Reshaping a Minibinder for a Bacterial DUF3127 Domain-Containing Protein

The starting design is a 73-residue, three-helix minibinder that lies across the strands and loops of a bacterial DUF3127 domain-containing protein. All structures and binding outcomes here are computed predictions, not laboratory measurements.

Target sequence: MDISGKIIQFLQVQSGQGKNGTWKKQEFILETGDNYPKKVCIAVWGDKIDMGSFKTGDLVDVSFDVESREYNGRWYTDVKAWKMAPKGGGGNSSAPVPGNNSNFNTMPGTFEASSGGDDDLPF

Starting binder sequence: PSELAERFYEMARKYPDFADMFEYYAEQYVRAVREAERKGPEAVREAFDYYARQYVQAKSYAEEYAEELRRAS

In silico complex, binder last:
């Protein structure tokens, strides 16, 4: 499923050290840009999305899954992102200042979820 | 510590690769309940509800990891 909107808040990162390396979860609040905006709390687990490359106010496209589970007589819905990218305006990241030296040429490979690669393998 | 804390510890034993995560949530829940008891039963229910949500999310995360390992072997 896909949704677009503006990041309006990052919630506190929850993390720790386990046998398989660091576990991490961070939630953020996305505001949809309709005539009547709505807010969605979206969870990101691990490092598959580089949350540090985003900031409040950014317009983004989010790919997500929705799942609910019952516990103790109540259903809990989880909205979990598996991909996030700047909304396709392109101009912000590729519109060079007319100096034409910004990441006009150097962006791609640096956005891997494993950019801390050797230190941060999935295992 | 209540039944929810025990469920976190059960998951720590069932998924040892995530024992740190489940123990973290168990400890946070116990702390949150102790703080909430000073405020009254409504605050205790709110703490329970929050950590019940964390429990089901963390459990789902651990299950997906175990399934991926099974396929990768």

On helix 2, binder Met21 and Tyr24 meet target Trp23. On helix 3, binder Tyr61 rests against target Trp45, while binder Ala52 and Val56 cover target Tyr71 and Tyr76. Between these aromatic patches, binder Gln57 hydrogen-bonds to target Lys25 and Asp78. Each variant is built from the best design so far.

1. Asp20→Ile + Arg53→His improves predicted binding, and both replacements are kept. Binder Ile20 trades aspartate's hydrogen bonds to target Trp23 and the Gln17 backbone for packing against target Gly16, Gly18 and Trp23. Glycines leave backbone exposed for a nonpolar side chain to cover. Binder His53 retains contact with target Tyr76 and adds a hydrogen bond to Asp78. Either change could explain the gain.

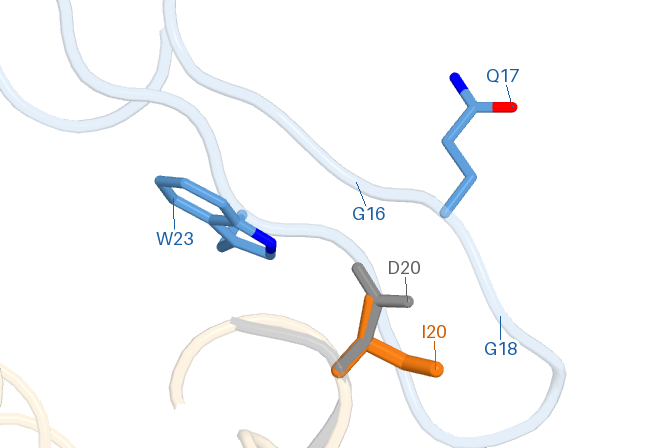
Asp20→Ile, with the old binder overlaid on the new pose, shows the old side chain in gray, the new in orange, and target Gly16, Gln17, Gly18 and Trp23 in blue. Here and below, any dashes link polar atoms that lie close in one sampled model; a bond that most other predictions lack is treated as absent in the text.

2. Ile20→Val + Tyr25→Gln leaves the modelled hold looser than that of the best design so far. The variant cannot be placed reliably. Valine may reach the target glycines less well, and glutamine may not reproduce binder Tyr25's contact with target Trp23 or its hydrogen bonds to Gln14 and Lys25.

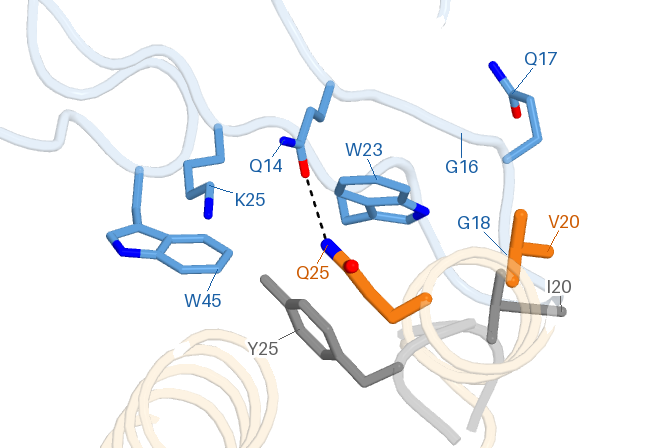
Ile20→Val + Tyr25→Gln is shown with target Gln14, Gly16, Gly18, Trp23 and Lys25.

3. Phe48→Tyr + Ser60→Ala makes essentially no difference to predicted binding and is not kept. Binder position 48 exchanges packing against target Tyr71 and Asn72 for a hydrogen bond to Asn72. Binder Ala60 still touches target Arg69 but lacks the hydroxyl that bonded to Glu67. The gains and losses may cancel.

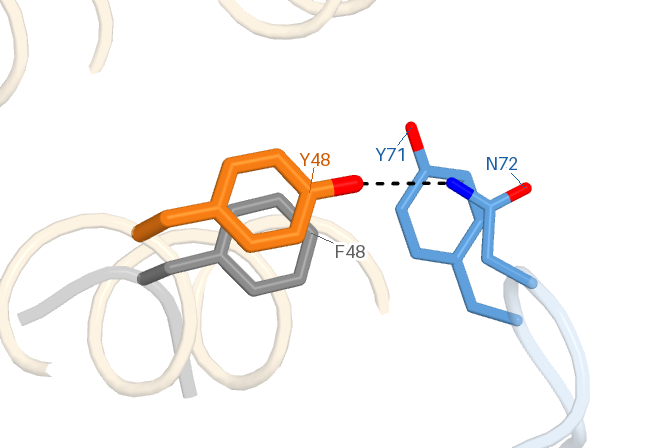
Phe48→Tyr appears beside target Tyr71 and Asn72.

4. The Glu35→His + Gln57→Trp variant is computed to be the weaker binder. Binder position 35 makes no lasting contact either way. Binder Trp57 lies toward target Glu67 and Arg69, giving up glutamine's hydrogen bonds to Lys25 and Asp78, and binder His53 loses target Asp78 too. A bulky ring seems ill suited to this polar patch.

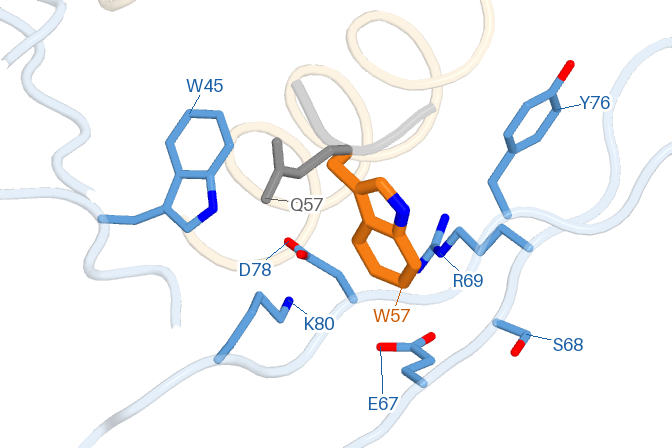
Gln57→Trp is drawn with target Trp45, Glu67, Arg69 and Asp78.

5. By the model's reckoning, His53→Tyr + Ala58→Tyr binds far more weakly than the best design so far. No dependable pose emerges. Binder Tyr53 may forfeit histidine's bond to target Asp78, or binder Tyr58 may not fit where alanine just grazed target Trp45.

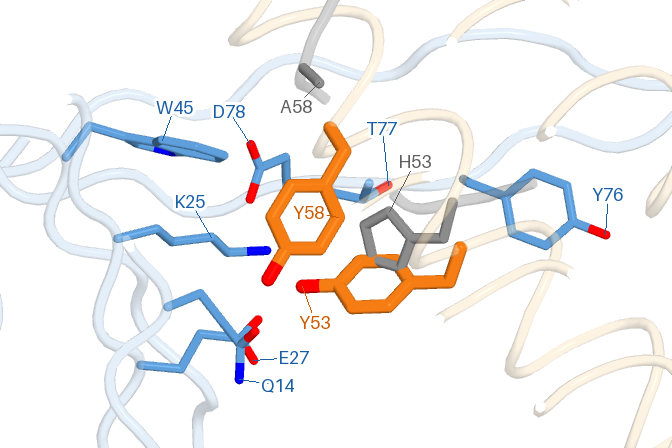
His53→Tyr + Ala58→Tyr is shown with target Trp45, Tyr76 and Asp78.

6. With Ile20→Leu + Tyr24→Val, predicted binding deteriorates. The binder's placement is uncertain, but leucine changes the shape offered to target Gly16 and Gly18, and valine removes a ring that lay against target Trp23. Either could spoil the fit of helix 2.

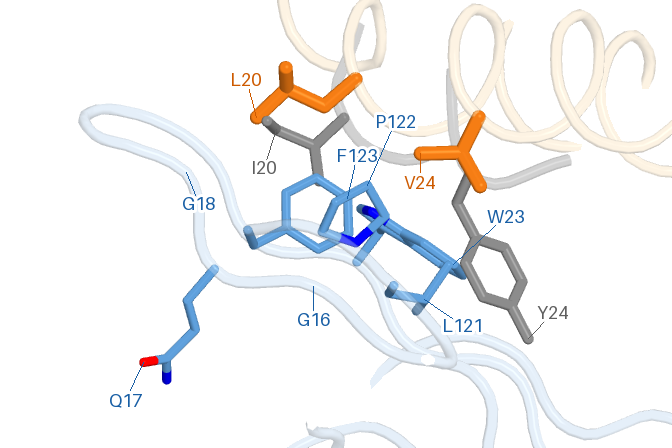
Ile20→Leu + Tyr24→Val appears with target Gly16, Gly18 and Trp23.

7. Met21→Leu + Tyr24→Gly loosens the modelled hold. Binder Leu21 keeps target Trp23 but loses Trp45, while binder Gly24 gives up Trp23 and may destabilize its helix. The pose shifts, and new hydrogen bonds from binder Asp17 to target Asn20 apparently fail to compensate.

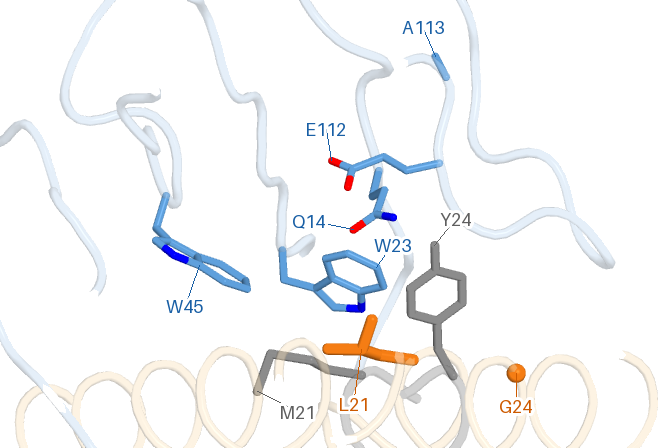
Met21→Leu + Tyr24→Gly is drawn with target Gln14, Trp23 and Trp45.

8. Tyr24→Arg is expected to impair binding. This lone replacement shows that binder position 24 matters in itself. The variant has no trustworthy pose, but a flexible, charged chain is plausibly a poor substitute for a ring against target Trp23, consistent with the valine and glycine variants.

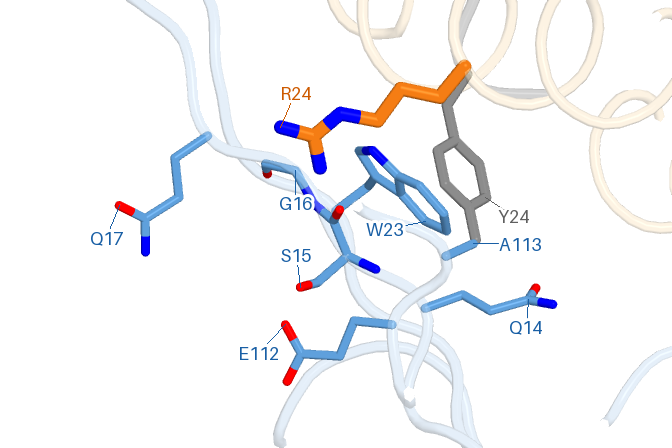
Tyr24→Arg, overlaid on the earlier design's pose, is shown with target Gln14 and Trp23.

9. The Arg31→Gln + Ser60→Tyr variant is predicted to be the weaker binder. Neither residue at binder position 31 steadily engages the target. Binder Tyr60 preserves serine's contacts with target Glu67 and Arg69 and adds packing against Glu67, while binder His53 loses packing against target Asp78. The larger ring may disturb the nearby fit.

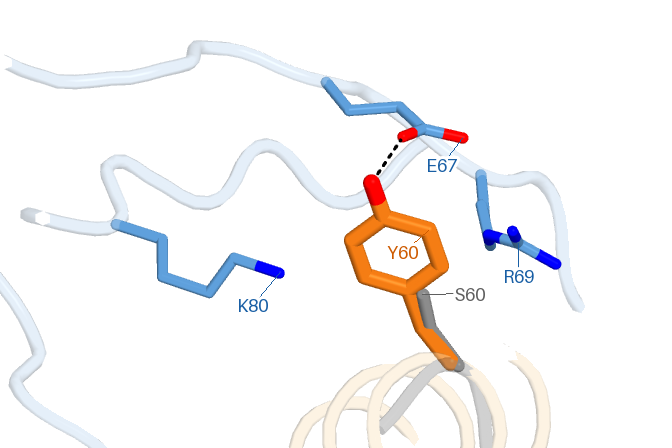
Ser60→Tyr appears with target Glu67, Arg69 and Lys80.

10. By the model's reckoning, Ala36→Thr + Tyr50→Asp binds about as well as the best design so far, and it is not kept. Binder position 36 is outside the interface, and binder Tyr50 only brushed target Gln14, so there is probably little to lose.

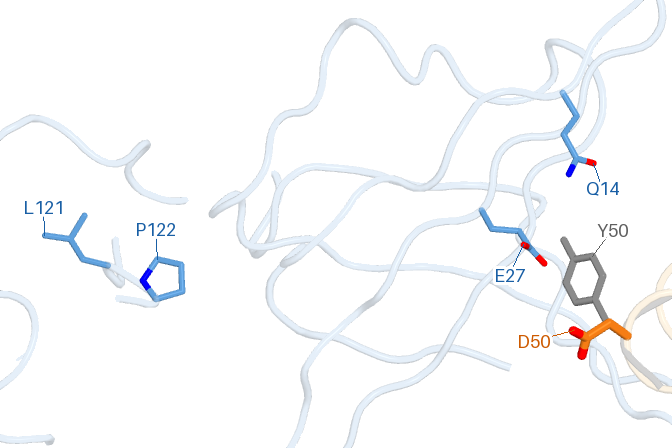
Tyr50→Asp is shown with target Gln14, Glu27, Leu121 and Pro122.

11. For Ala52→Lys + Tyr61→Arg, predicted binding deteriorates sharply. No reliable pose results. Binder Ala52 sat against target Tyr71 and Tyr76, where lysine may lack room, and arginine removes the ring that met target Trp45. Long, charged chains may suit neither site.

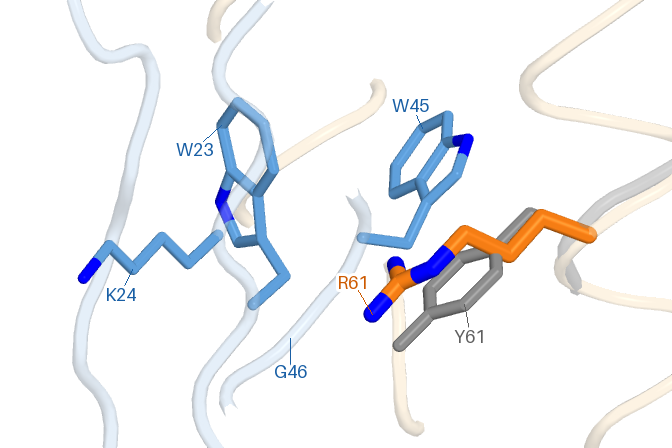
Tyr61→Arg, overlaid on the earlier design's pose, is drawn with target Trp23 and Trp45.

12. Pro1→Gln tightens the modelled hold and is kept. Neither residue at the binder's N terminus makes a steady contact. Binder Tyr50 newly touches target Phe123, but the contacts do not clearly explain the gain.

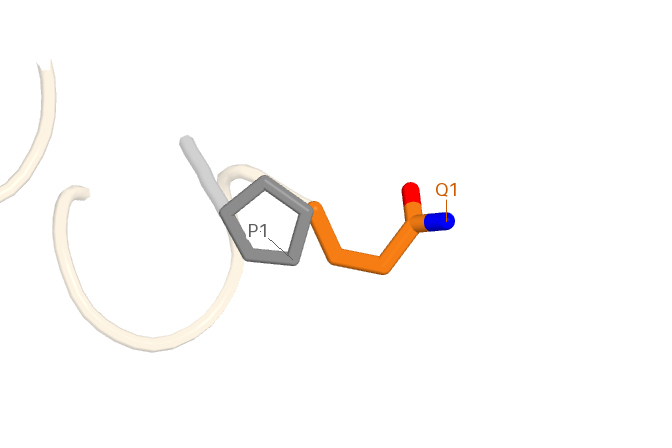
Pro1→Gln is shown with no target residue near enough to draw.

13. Ala58→Met + Tyr61→Trp is expected to impair binding severely. Binder Met58, like alanine, only skims target Trp45, while binder Trp61 reaches target Trp23 as well as Trp45. The pose shifts, separating binder Met21 from target Trp45 and binder Tyr24 from target Trp23. The added bulk seems to displace established contacts.

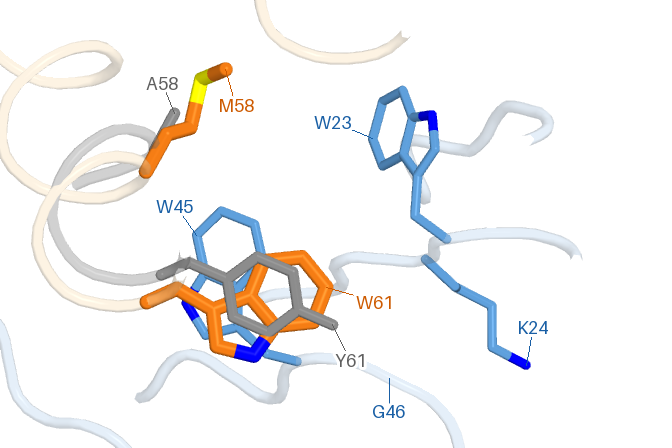
Ala58→Met + Tyr61→Trp appears with target Trp23 and Trp45.

14. The Met21→Trp + Ser60→His variant is computed to be much the weaker binder. Binder Trp21 extends beyond the two target tryptophans to Gln14 and Lys25, and binder His60 hydrogen-bonds to target Arg69 instead of Glu67. The binder moves, and its Tyr24 and Tyr25 both lose target Trp23, again suggesting crowding.

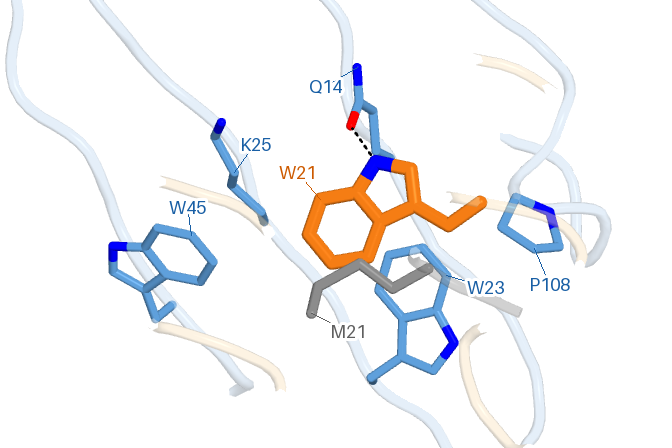
Met21→Trp is drawn with target Gln14, Trp23, Lys25 and Trp45.

15. By the model's reckoning, Ile20→His + Met21→Ile binds far more weakly than the best design so far. Binder His20 touches target Gln17 instead of the glycines. Binder Ile21 retains both target tryptophans, yet binder Tyr24 and Tyr25 lose target Trp23. This face of helix 2 appears sensitive to side-chain shape.

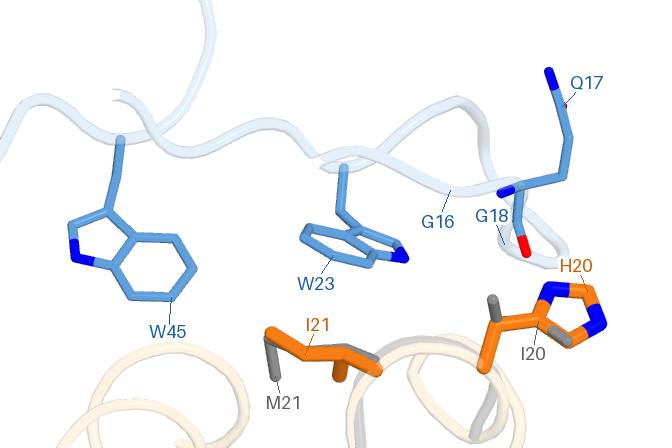
Ile20→His + Met21→Ile is shown with target Gly16, Gln17, Gly18, Trp23 and Trp45.

16. With Arg7→His + Gln28→Asn, predicted binding improves, and both replacements are kept. On helix 1, binder His7 preserves arginine's packing against target Tyr71 and adds a hydrogen bond to it. Binder Tyr24 gains target Gln14, while contacts with target Phe123 are lost. The new bond may help, although an indirect effect of binder Asn28, which has no steady contact, remains possible.

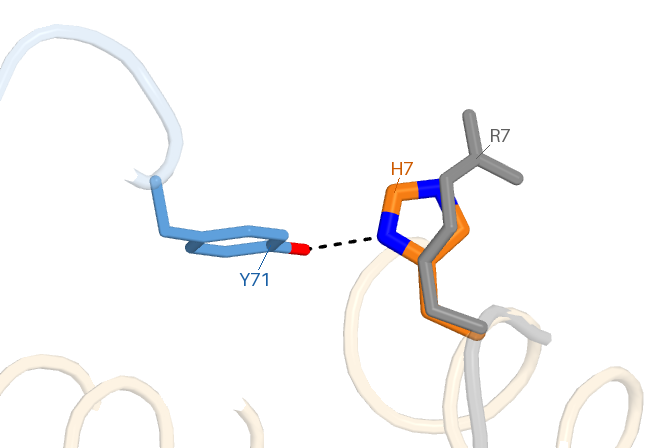
Arg7→His appears beside target Tyr71.

17. Asn28→Val + Gln54→Trp leaves the modelled hold far looser. Binder position 28 stays out of contact. Binder Trp54 trades glutamine's hydrogen bond to target Lys25 for packing against Gln14, Trp23, Lys25 and Trp45. The pose shifts, with binder Met21 losing target Trp45 and binder Tyr24 losing target Gln14 and Trp23. The new ring probably competes for occupied space.

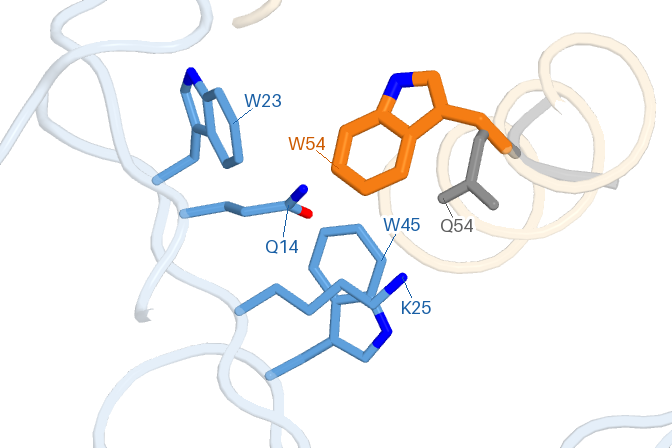
Gln54→Trp is drawn with target Gln14, Trp23, Lys25 and Trp45.

18. Asp17→Tyr + Gln57→Ser is expected to improve binding greatly, and both replacements are kept. In the binder's loop, Asp17 hardly reached target Asn20, whereas tyrosine lies against Asn20 and Gly21. Binder Ser57 gives up glutamine's contacts with target Lys25 and Trp45 but hydrogen-bonds to Asp78. A broad ring may suit the target loop and a small hydroxyl the polar patch, though their contributions cannot be separated.

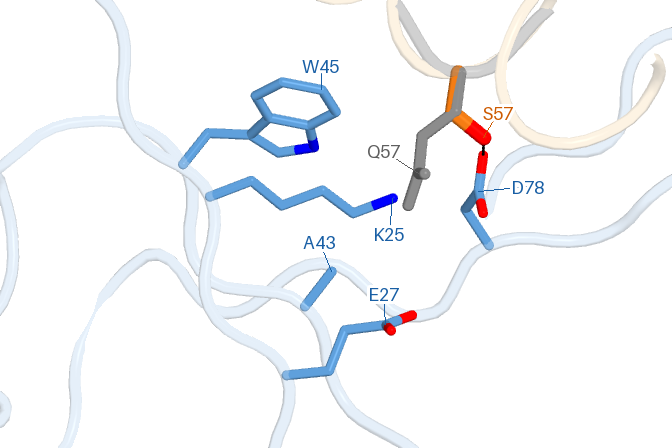
Gln57→Ser is shown with target Lys25, Trp45 and Asp78.

The best design overall carries Pro1→Gln + Arg7→His + Asp17→Tyr + Asp20→Ile + Gln28→Asn + Arg53→His + Gln57→Ser. It is predicted to bind far better than the starting design, with a confidently modelled interface.

Final binder sequence: QSELAEHFYEMARKYPYFAIMFEYYAENYVRAVREAERKGPEAVREAFDYYAHQYVSAKSYAEEYAEELRRAS

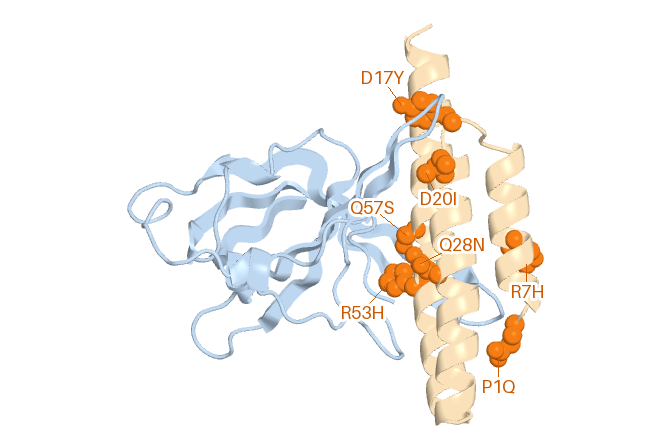
The final complex shows the target in pale blue and the binder in pale orange, with side chains that differ from the start as orange spheres.

The predictions favor a binder that covers both aromatic patches without crowding them. Around target Trp23 and Trp45, this means flexible methionine at binder position 21 and tyrosines at 24, 25 and 61, with binder Ile20 and Tyr17 covering the neighboring glycine-rich stretch. At target Tyr71 and Tyr76, the favored design keeps compact binder Ala52 and Val56, edged by hydrogen bonds from its His7 and Asp49.

Between the patches, the predictions favor modest polar side chains: binder His53 and Ser57 for target Asp78, and binder Gln54 for target Lys25. They disfavor removing the ring at binder position 24. On the less certain evidence of paired replacements, they also disfavor long, charged chains at binder positions 52 and 61, added bulk at 58 and 60, and tryptophan at 21, 54, 57 or 61, where new contacts come with the loss of existing ones.